# Minibinder variants against a Geothrix periplasmic heavy metal sensor

A phenylalanine, one helical turn from a pair of acidic residues, marked the site on the target, a periplasmic heavy metal sensor from Geothrix. The rest of this largely helical surface mixed aliphatic side chains with many arginines. The binder was a 63-residue miniprotein with two helices. All structures and changes in binding were computed, not measured.

Target sequence: MYFRAALILLLSALSLTAQGRLRQDRPRREATERPGAFRRERIAVRLHEIRSRRLQDTLGLSGEKANAIADRWSLFDEDSFARRHQMVQLRQQMNATLVGPGTEEEKNRKVQPVIDQLAVLRQQQEGARKRFEEDIRGSLTPAQQGRFILLVEEFQRSLQEAILERRQDR

Starting binder: MTKEERQKLKSKLLEEAGKTIVLILQVGAFIKKGNTKEDVEFKKELDKNYDEVMAYIRALRKL

The two are predicted to dock like this:
Amino acid sequence: MYFRAALILLLSALSLTAQGRLRQDRPRREATERPGAFRRERIAVRLHEIRSRRLQDTLGLSGEKANAIADRWSLFDEDSFARRHQMVQLRQQMNATLVGPGTEEEKNRKVQPVIDQLAVLRQQQEGARKRFEEDIRGSLTPAQQGRFILLVEEFQRSLQEAILERRQDR
Amino acid sequence: MTKEERQKLKSKLLEEAGKTIVLILQVGAFIKKGNTKEDVEFKKELDKNYDEVMAYIRALRKL
């Protein structure tokens, strides 16, 4: 449950970038010559380091265990992003059908499979979240589990704030 | 390369760029709270990366 708001905000950020509503300065030449994949990898390493350090500091975990949890967390994030990206595409398809030409009967026929696909993806995301939580909780004491929940909520809240700052023309 | 193949590649590249934006926002949210010299310098680099990836996304949409 506590990841749903952050994932919805991530989908909103993707929609805003599609609409061109976020501010941008002109990029430097070297950056535009390299695909985002190299930058994503370096930034992902930094996020892993931040998470691992916070797990050690907040939960008292060893470096090895903190790294294992941060690894599992990164896998969950990547899977969740891919699924949310699909959901954004399906919502855009559904909206285009509903606002486009056609009878209500034609729209019903075209939209029903999209609604069904969205429902499947929502169930898959919920299952993935429960498996992630179970994987993490199985290695933690109840006190550590509580601290982990609060830590994840802090990450989600901080992300929400960052997204909202970018949605305002600055 | 066919029109269909080009559109599939464009969609894949936009997905990957979107992942990078999310990572930048996630790391940036934590660095914003940090006051070390290293945190300040990395935040500046994240801001540059954000602008560059957004420019890349806009260029992709024009293709």

## 1. D51H

The binder was changed by D51H, with no net effect on predicted binding. On its second helix, D51 had lacked a stable partner, and histidine only grazed target R166. The pose moved and binder K19 paired with target E78, but the starting design was kept.

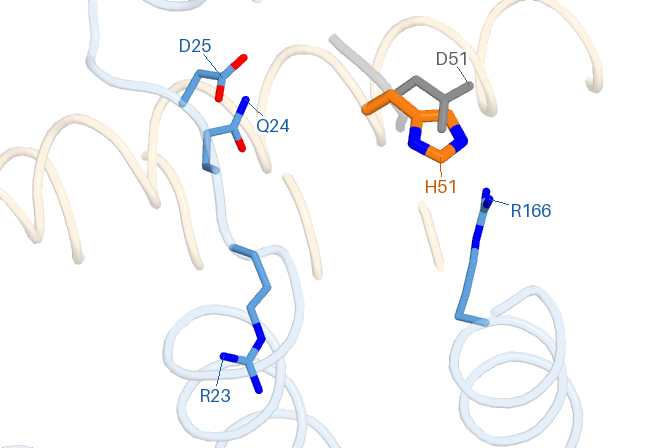
D51H near target R23, Q24, D25 and R166, with the old side chain gray, the new one orange and target residues blue. The close-ups each come from a single predicted structure, whose polar contacts are dashed; the description keeps to bonds found in a majority of the models.

## 2. L23P

For L23P, the predicted call was reduced binding. In the binder's first helix, leucine had rested against target R40 and A44, whereas proline only brushed I43 and L47 in an altered pose. Proline lacks the amide hydrogen needed for helical hydrogen bonding, so it probably disturbed the helix as well. It was not kept.

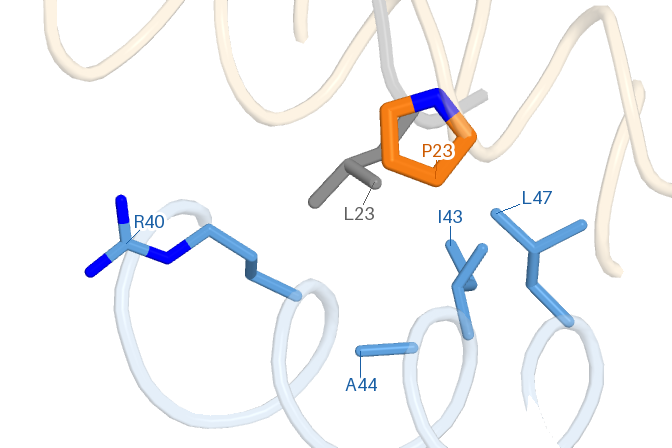
L23P with target R40, I43, A44 and L47.

## 3. K33N

With K33N, binding was expected to stay level with the starting design. Binder K33, in the loop, had formed a salt bridge with target E154, and asparagine found no lasting partner. The bridge seemed dispensable, perhaps because water competed for both charges. The starting design stayed.

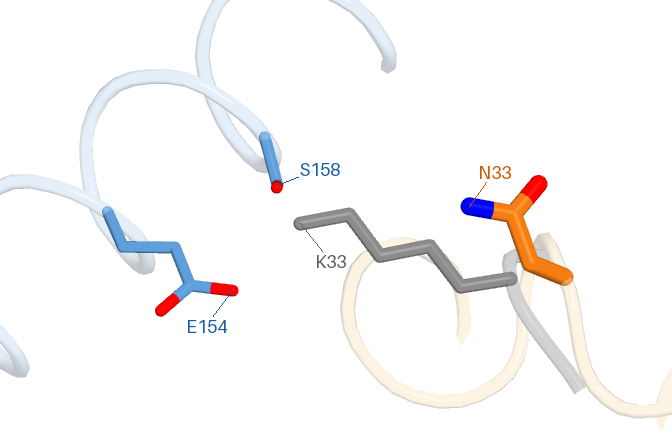
K33N with target E154 and S158.

## 4. L23K and A59E

With L23K and A59E present, the binder's hold was predicted to tighten. Where leucine had met target R40 and A44, lysine lay along A44 and L47 and formed a salt bridge with E78. Its hydrocarbon stem and charged tip plausibly suited this mixed surface.

Binder position 59 had no steady contact before or after, but the pose moved and neither mutation was isolated. The pair was carried forward as the best design so far.

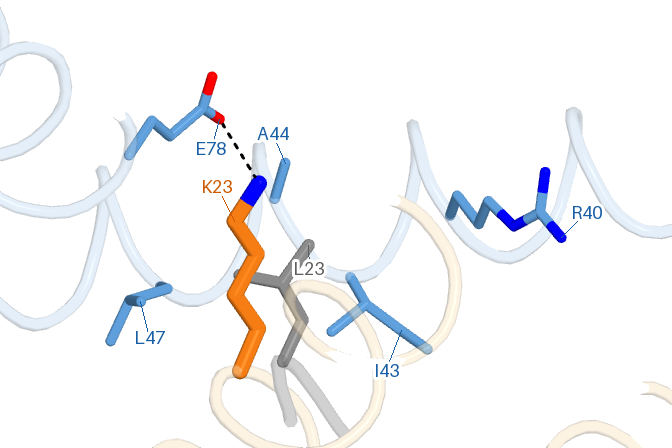
L23K with target R40, I43, A44, L47 and E78.

## 5. T20S, I21W and V27I

The binder was changed by T20S, I21W and V27I, and a large predicted impairment followed. Serine kept only a light touch on target R40, where threonine had rested. Tryptophan reached beyond target L10 to A13 and I163, while the new isoleucine added target I43 to valine's R46, L47 and I50. Extra bulk on the first helix may have forced the accompanying change of pose, though no single mutation could be blamed. All were dropped.

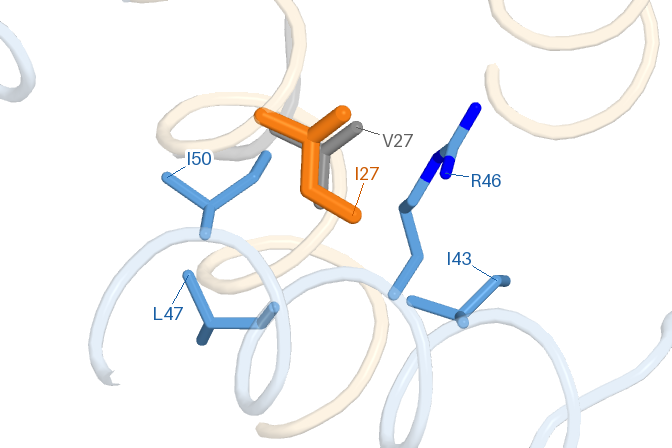
V27I with target I43, R46, L47 and I50.

## 6. K23L, K33N and R61E

The predicted call on K23L, K33N and R61E was little change in binding. Leucine returned to target R40 and A44, giving up the E78 bridge. Asparagine lost the attraction to target E154 but also removed a positive charge near R54, and glutamate lost arginine's contacts with target S15 and A18. Gains and losses may have cancelled, and the binder from design 4 remained.

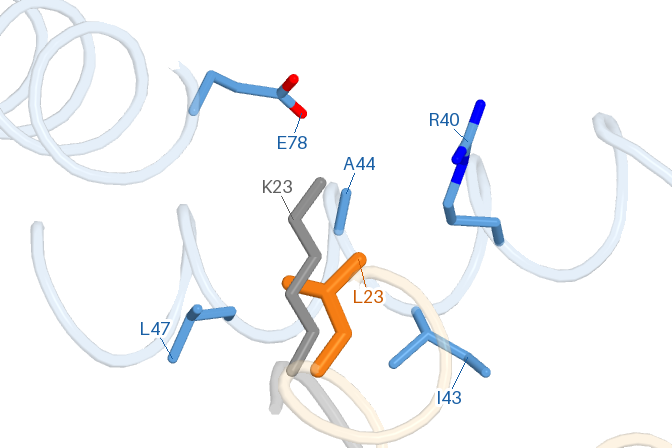
K23L with target R40, I43, A44, L47 and E78.

## 7. K19F

For K19F, binding was expected to match the best design so far. Lysine on the first helix had lain against target E78 and F81, and phenylalanine also covered D77. Meanwhile, binder K23 lost its bridge to target E78, possibly offsetting any benefit from bringing aromatic rings together. The single mutation was not retained.

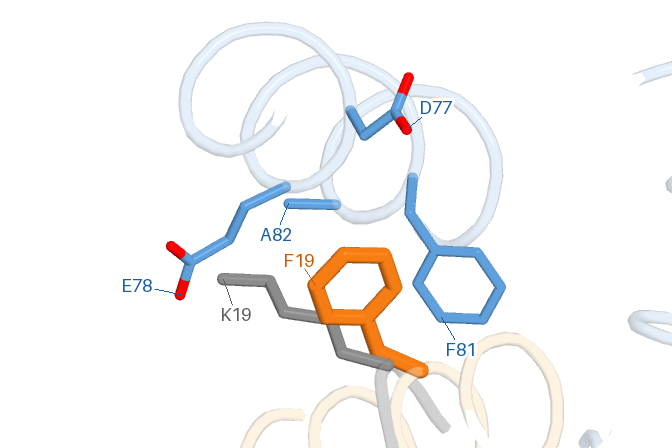
K19F with target D77, E78, F81 and A82.

## 8. G18S and K19W

With G18S and K19W present, the modelled hold loosened greatly. Serine pressed against target L14, which glycine had only skimmed. Tryptophan kept target F81 but exchanged E78 for R40 and D77. As the pose moved, binder V22 and L25 left target L159. Either enlargement could have crowded the interface, and both were discarded.

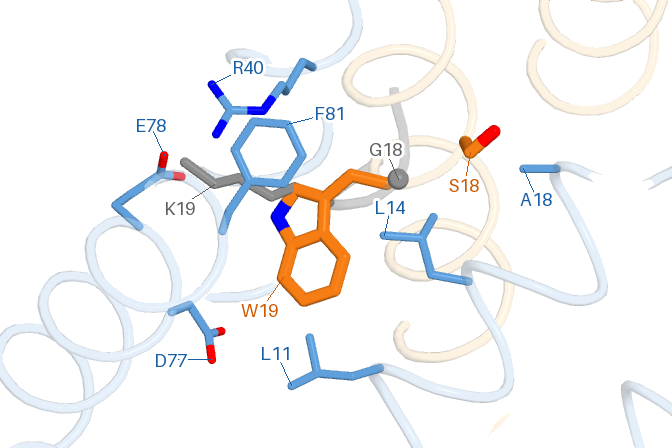
K19W and G18S with target L11, L14, A18, R40, D77, E78 and F81.

## 9. V27Y

Changing the binder by V27Y severely impaired predicted binding. Tyrosine met the same target residues as valine, R46, L47 and I50, but the repositioned binder lost contacts with target A82 and L159. The ring was probably too large to let the first helix sit as before. Valine stayed.

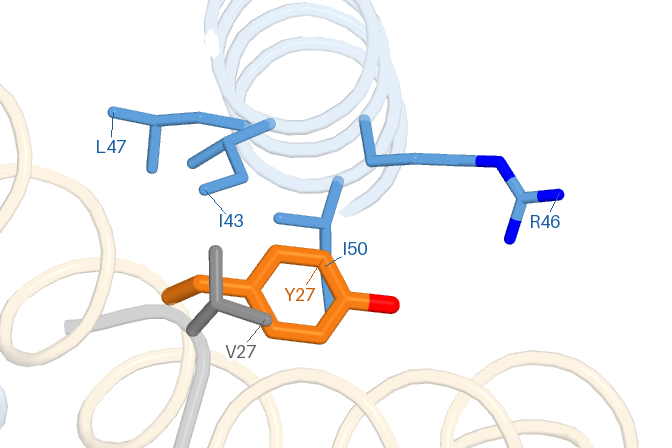
V27Y with target I43, R46, L47 and I50.

## 10. K19F, F30Q and Y56D

For K19F, F30Q and Y56D, the predicted call was enhanced binding. Binder F19 again covered target D77, E78 and F81, and binder K23 again lost its salt bridge. Glutamine kept the old ring's contacts with target I50 and F155, gave up E154 and S158, and added a hydrogen bond to R54. Binder position 56 had no stable partner in either form.

K19F alone had been neutral, so the gain apparently needed at least one companion mutation. The new hydrogen bond was a plausible but unisolated cause. This became the best design so far.

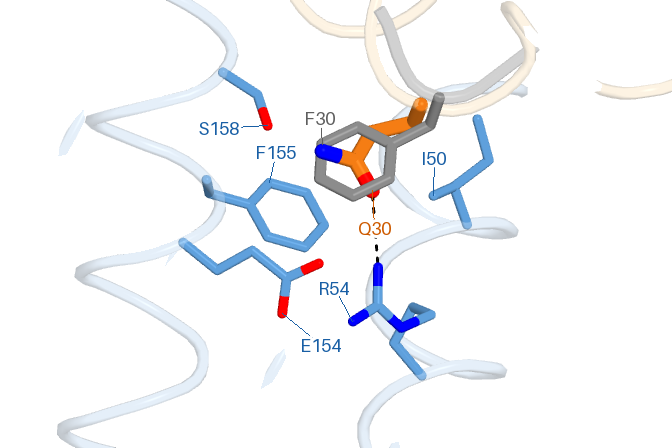
F30Q with target I50, R54, E154, F155 and S158.

## 11. I21Y, V53D and D56Y

With I21Y, V53D and D56Y, binding was expected to fall far below the best design so far. Binder Y21 lost isoleucine's faint contacts with target L10 and L14, binder D53 gained a bridge to target R39, and binder Y56 grazed target R29. The pose also changed. Replacing valine with a charge may have disrupted the binder's own packing, but the contacts did not settle the cause. None was kept.

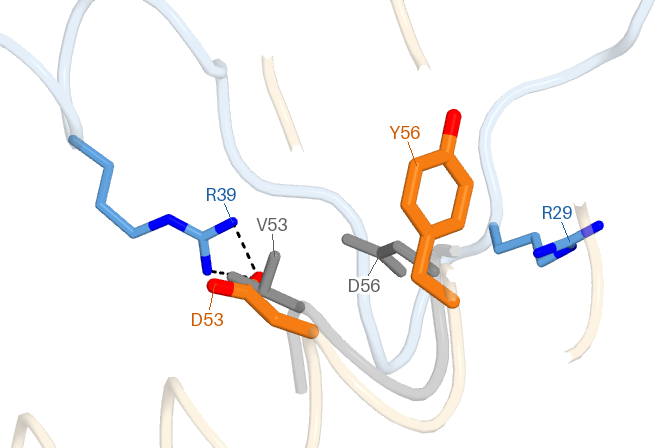
D56Y and V53D with target R29 and R39, the old binder laid onto the new pose.

## 12. F19G and I24V

Given F19G and I24V, the binder's hold was predicted to loosen. Glycine abandoned target D77 and E78 and scarcely reached F81, while valine preserved isoleucine's contact with target I43. Binder K23 regained target E78, yet lost ring packing and a more flexible helix probably outweighed that. The pair was dropped.

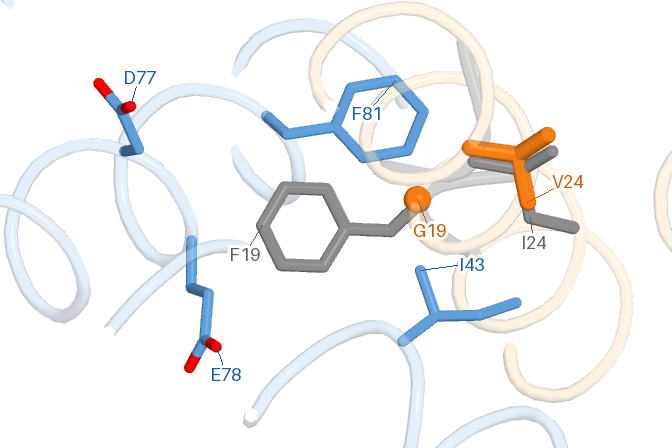
F19G and I24V with target I43, D77, E78 and F81.

## 13. K23L

The binder was changed by K23L, and predicted binding improved. Lysine had touched target A44 and L47, while leucine, in a shifted pose, sat against A44. Binder L46 also regained target I43.

With binder F19 present, lysine had already lost its bridge to target E78, so leucine probably relieved an unpaired charge. In design 6, the same mutation had sacrificed that bridge. Leucine was carried forward.

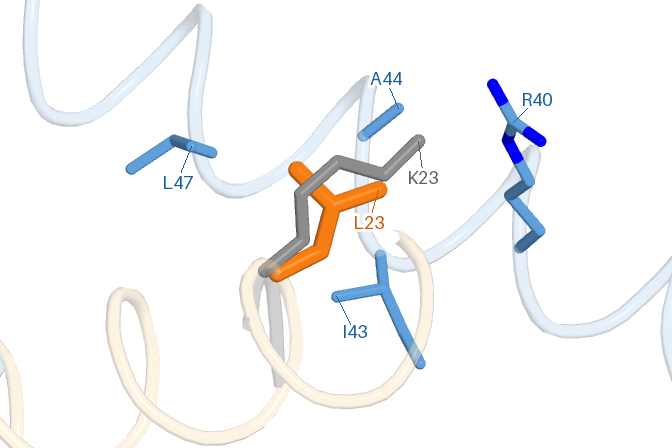
K23L with target R40, I43, A44 and L47.

## 14. V27I

With V27I, binding was expected to decrease relative to the best design so far. Isoleucine added target R46 and I50 to valine's I43 and L47. However, the pose moved, separating binder D39 from target R46 and binder L46 from target I43. Even one extra carbon seemed too much here, and valine was retained.

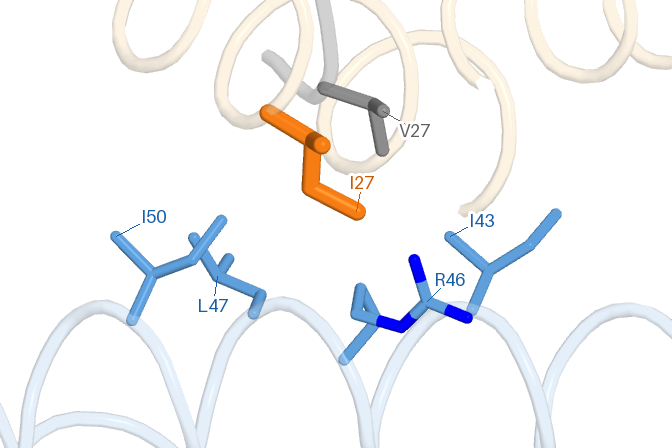
V27I with target I43, R46, L47 and I50.

## 15. F42M

The predicted call on F42M was essentially unchanged binding. On the second helix, methionine leaned on target R46 as phenylalanine had, despite a shift in pose. An aromatic ring therefore seemed unnecessary there. The best design so far was unchanged.

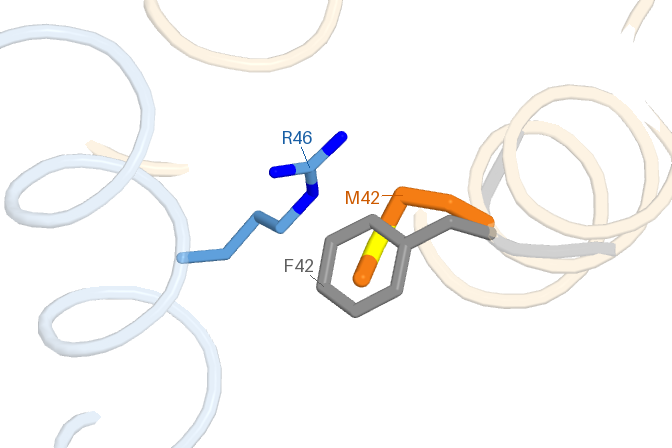
F42M with target R46, the old binder laid onto the new pose.

## 16. L13D, L23I and Y50E

With L13D, L23I and Y50E present, the computed hold loosened. Aspartate lost leucine's glancing contact with target R34, and isoleucine spread from target A44 to I43 and L47 as the pose moved. Glutamate replaced tyrosine against target R166 and formed a salt bridge, but binder D47 lost its own bridge to that arginine. This trade probably gained little, while aspartate and isoleucine may have suited the helix less than leucine. All were discarded.

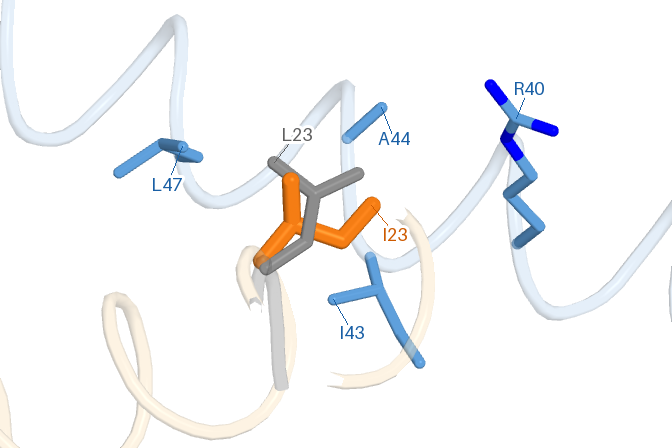
L23I with target R40, I43, A44 and L47, the old binder laid onto the new pose.

## 17. Q30A, I31L and E38D

Changing the binder by Q30A, I31L and E38D had no net predicted effect. Alanine kept target I50 but lost F155 and the hydrogen bond to R54. Leucine settled against target R46 and I50, and aspartate formed a bridge to R46, where their predecessors had made only light contact. These gains may have balanced the loss. The set was not adopted.

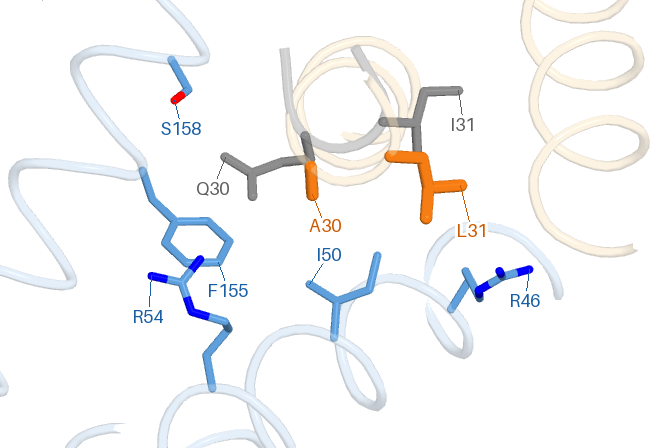
Q30A and I31L with target R46, I50, R54, F155 and S158.

## The overall best design

Design 13 was the overall best, differing from the start by K19F, F30Q, Y56D and A59E. Its predicted binding was far better than the start's, and its interface was modelled with confidence.

Final binder: MTKEERQKLKSKLLEEAGFTIVLILQVGAQIKKGNTKEDVEFKKELDKNYDEVMADIRELRKL

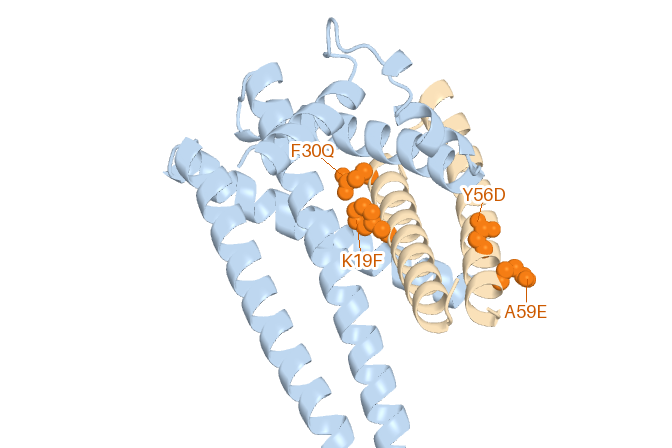
The final complex, with the target pale blue, the binder pale orange and side chains that differ from the start as orange spheres.

## What the predictions favored

The binder's first helix carried most of the nonpolar interface. The predictions favored phenylalanine at 19 against target F81, though lysine did as well in a direct comparison. Alongside that ring they favored leucine at 23 against target A44, and a compact valine at 27 against target I43 and L47. Glutamine at 30 offered a hydrogen bond to target R54, although alanine was tolerated with accompanying mutations.

The second helix met the target's arginines with acids: binder D39, E45, D47 and E52 paired with target R46, R42, R166 and R39, respectively, though none of these acids was mutated. Either phenylalanine or methionine served at binder position 42.

The predictions disfavored proline at binder position 23 and larger side chains at 27, along with combinations that placed glycine or tryptophan at 19 or large aromatics at 21. Overall, they favored side chains sized to keep the helices seated over those that merely touched more of the target.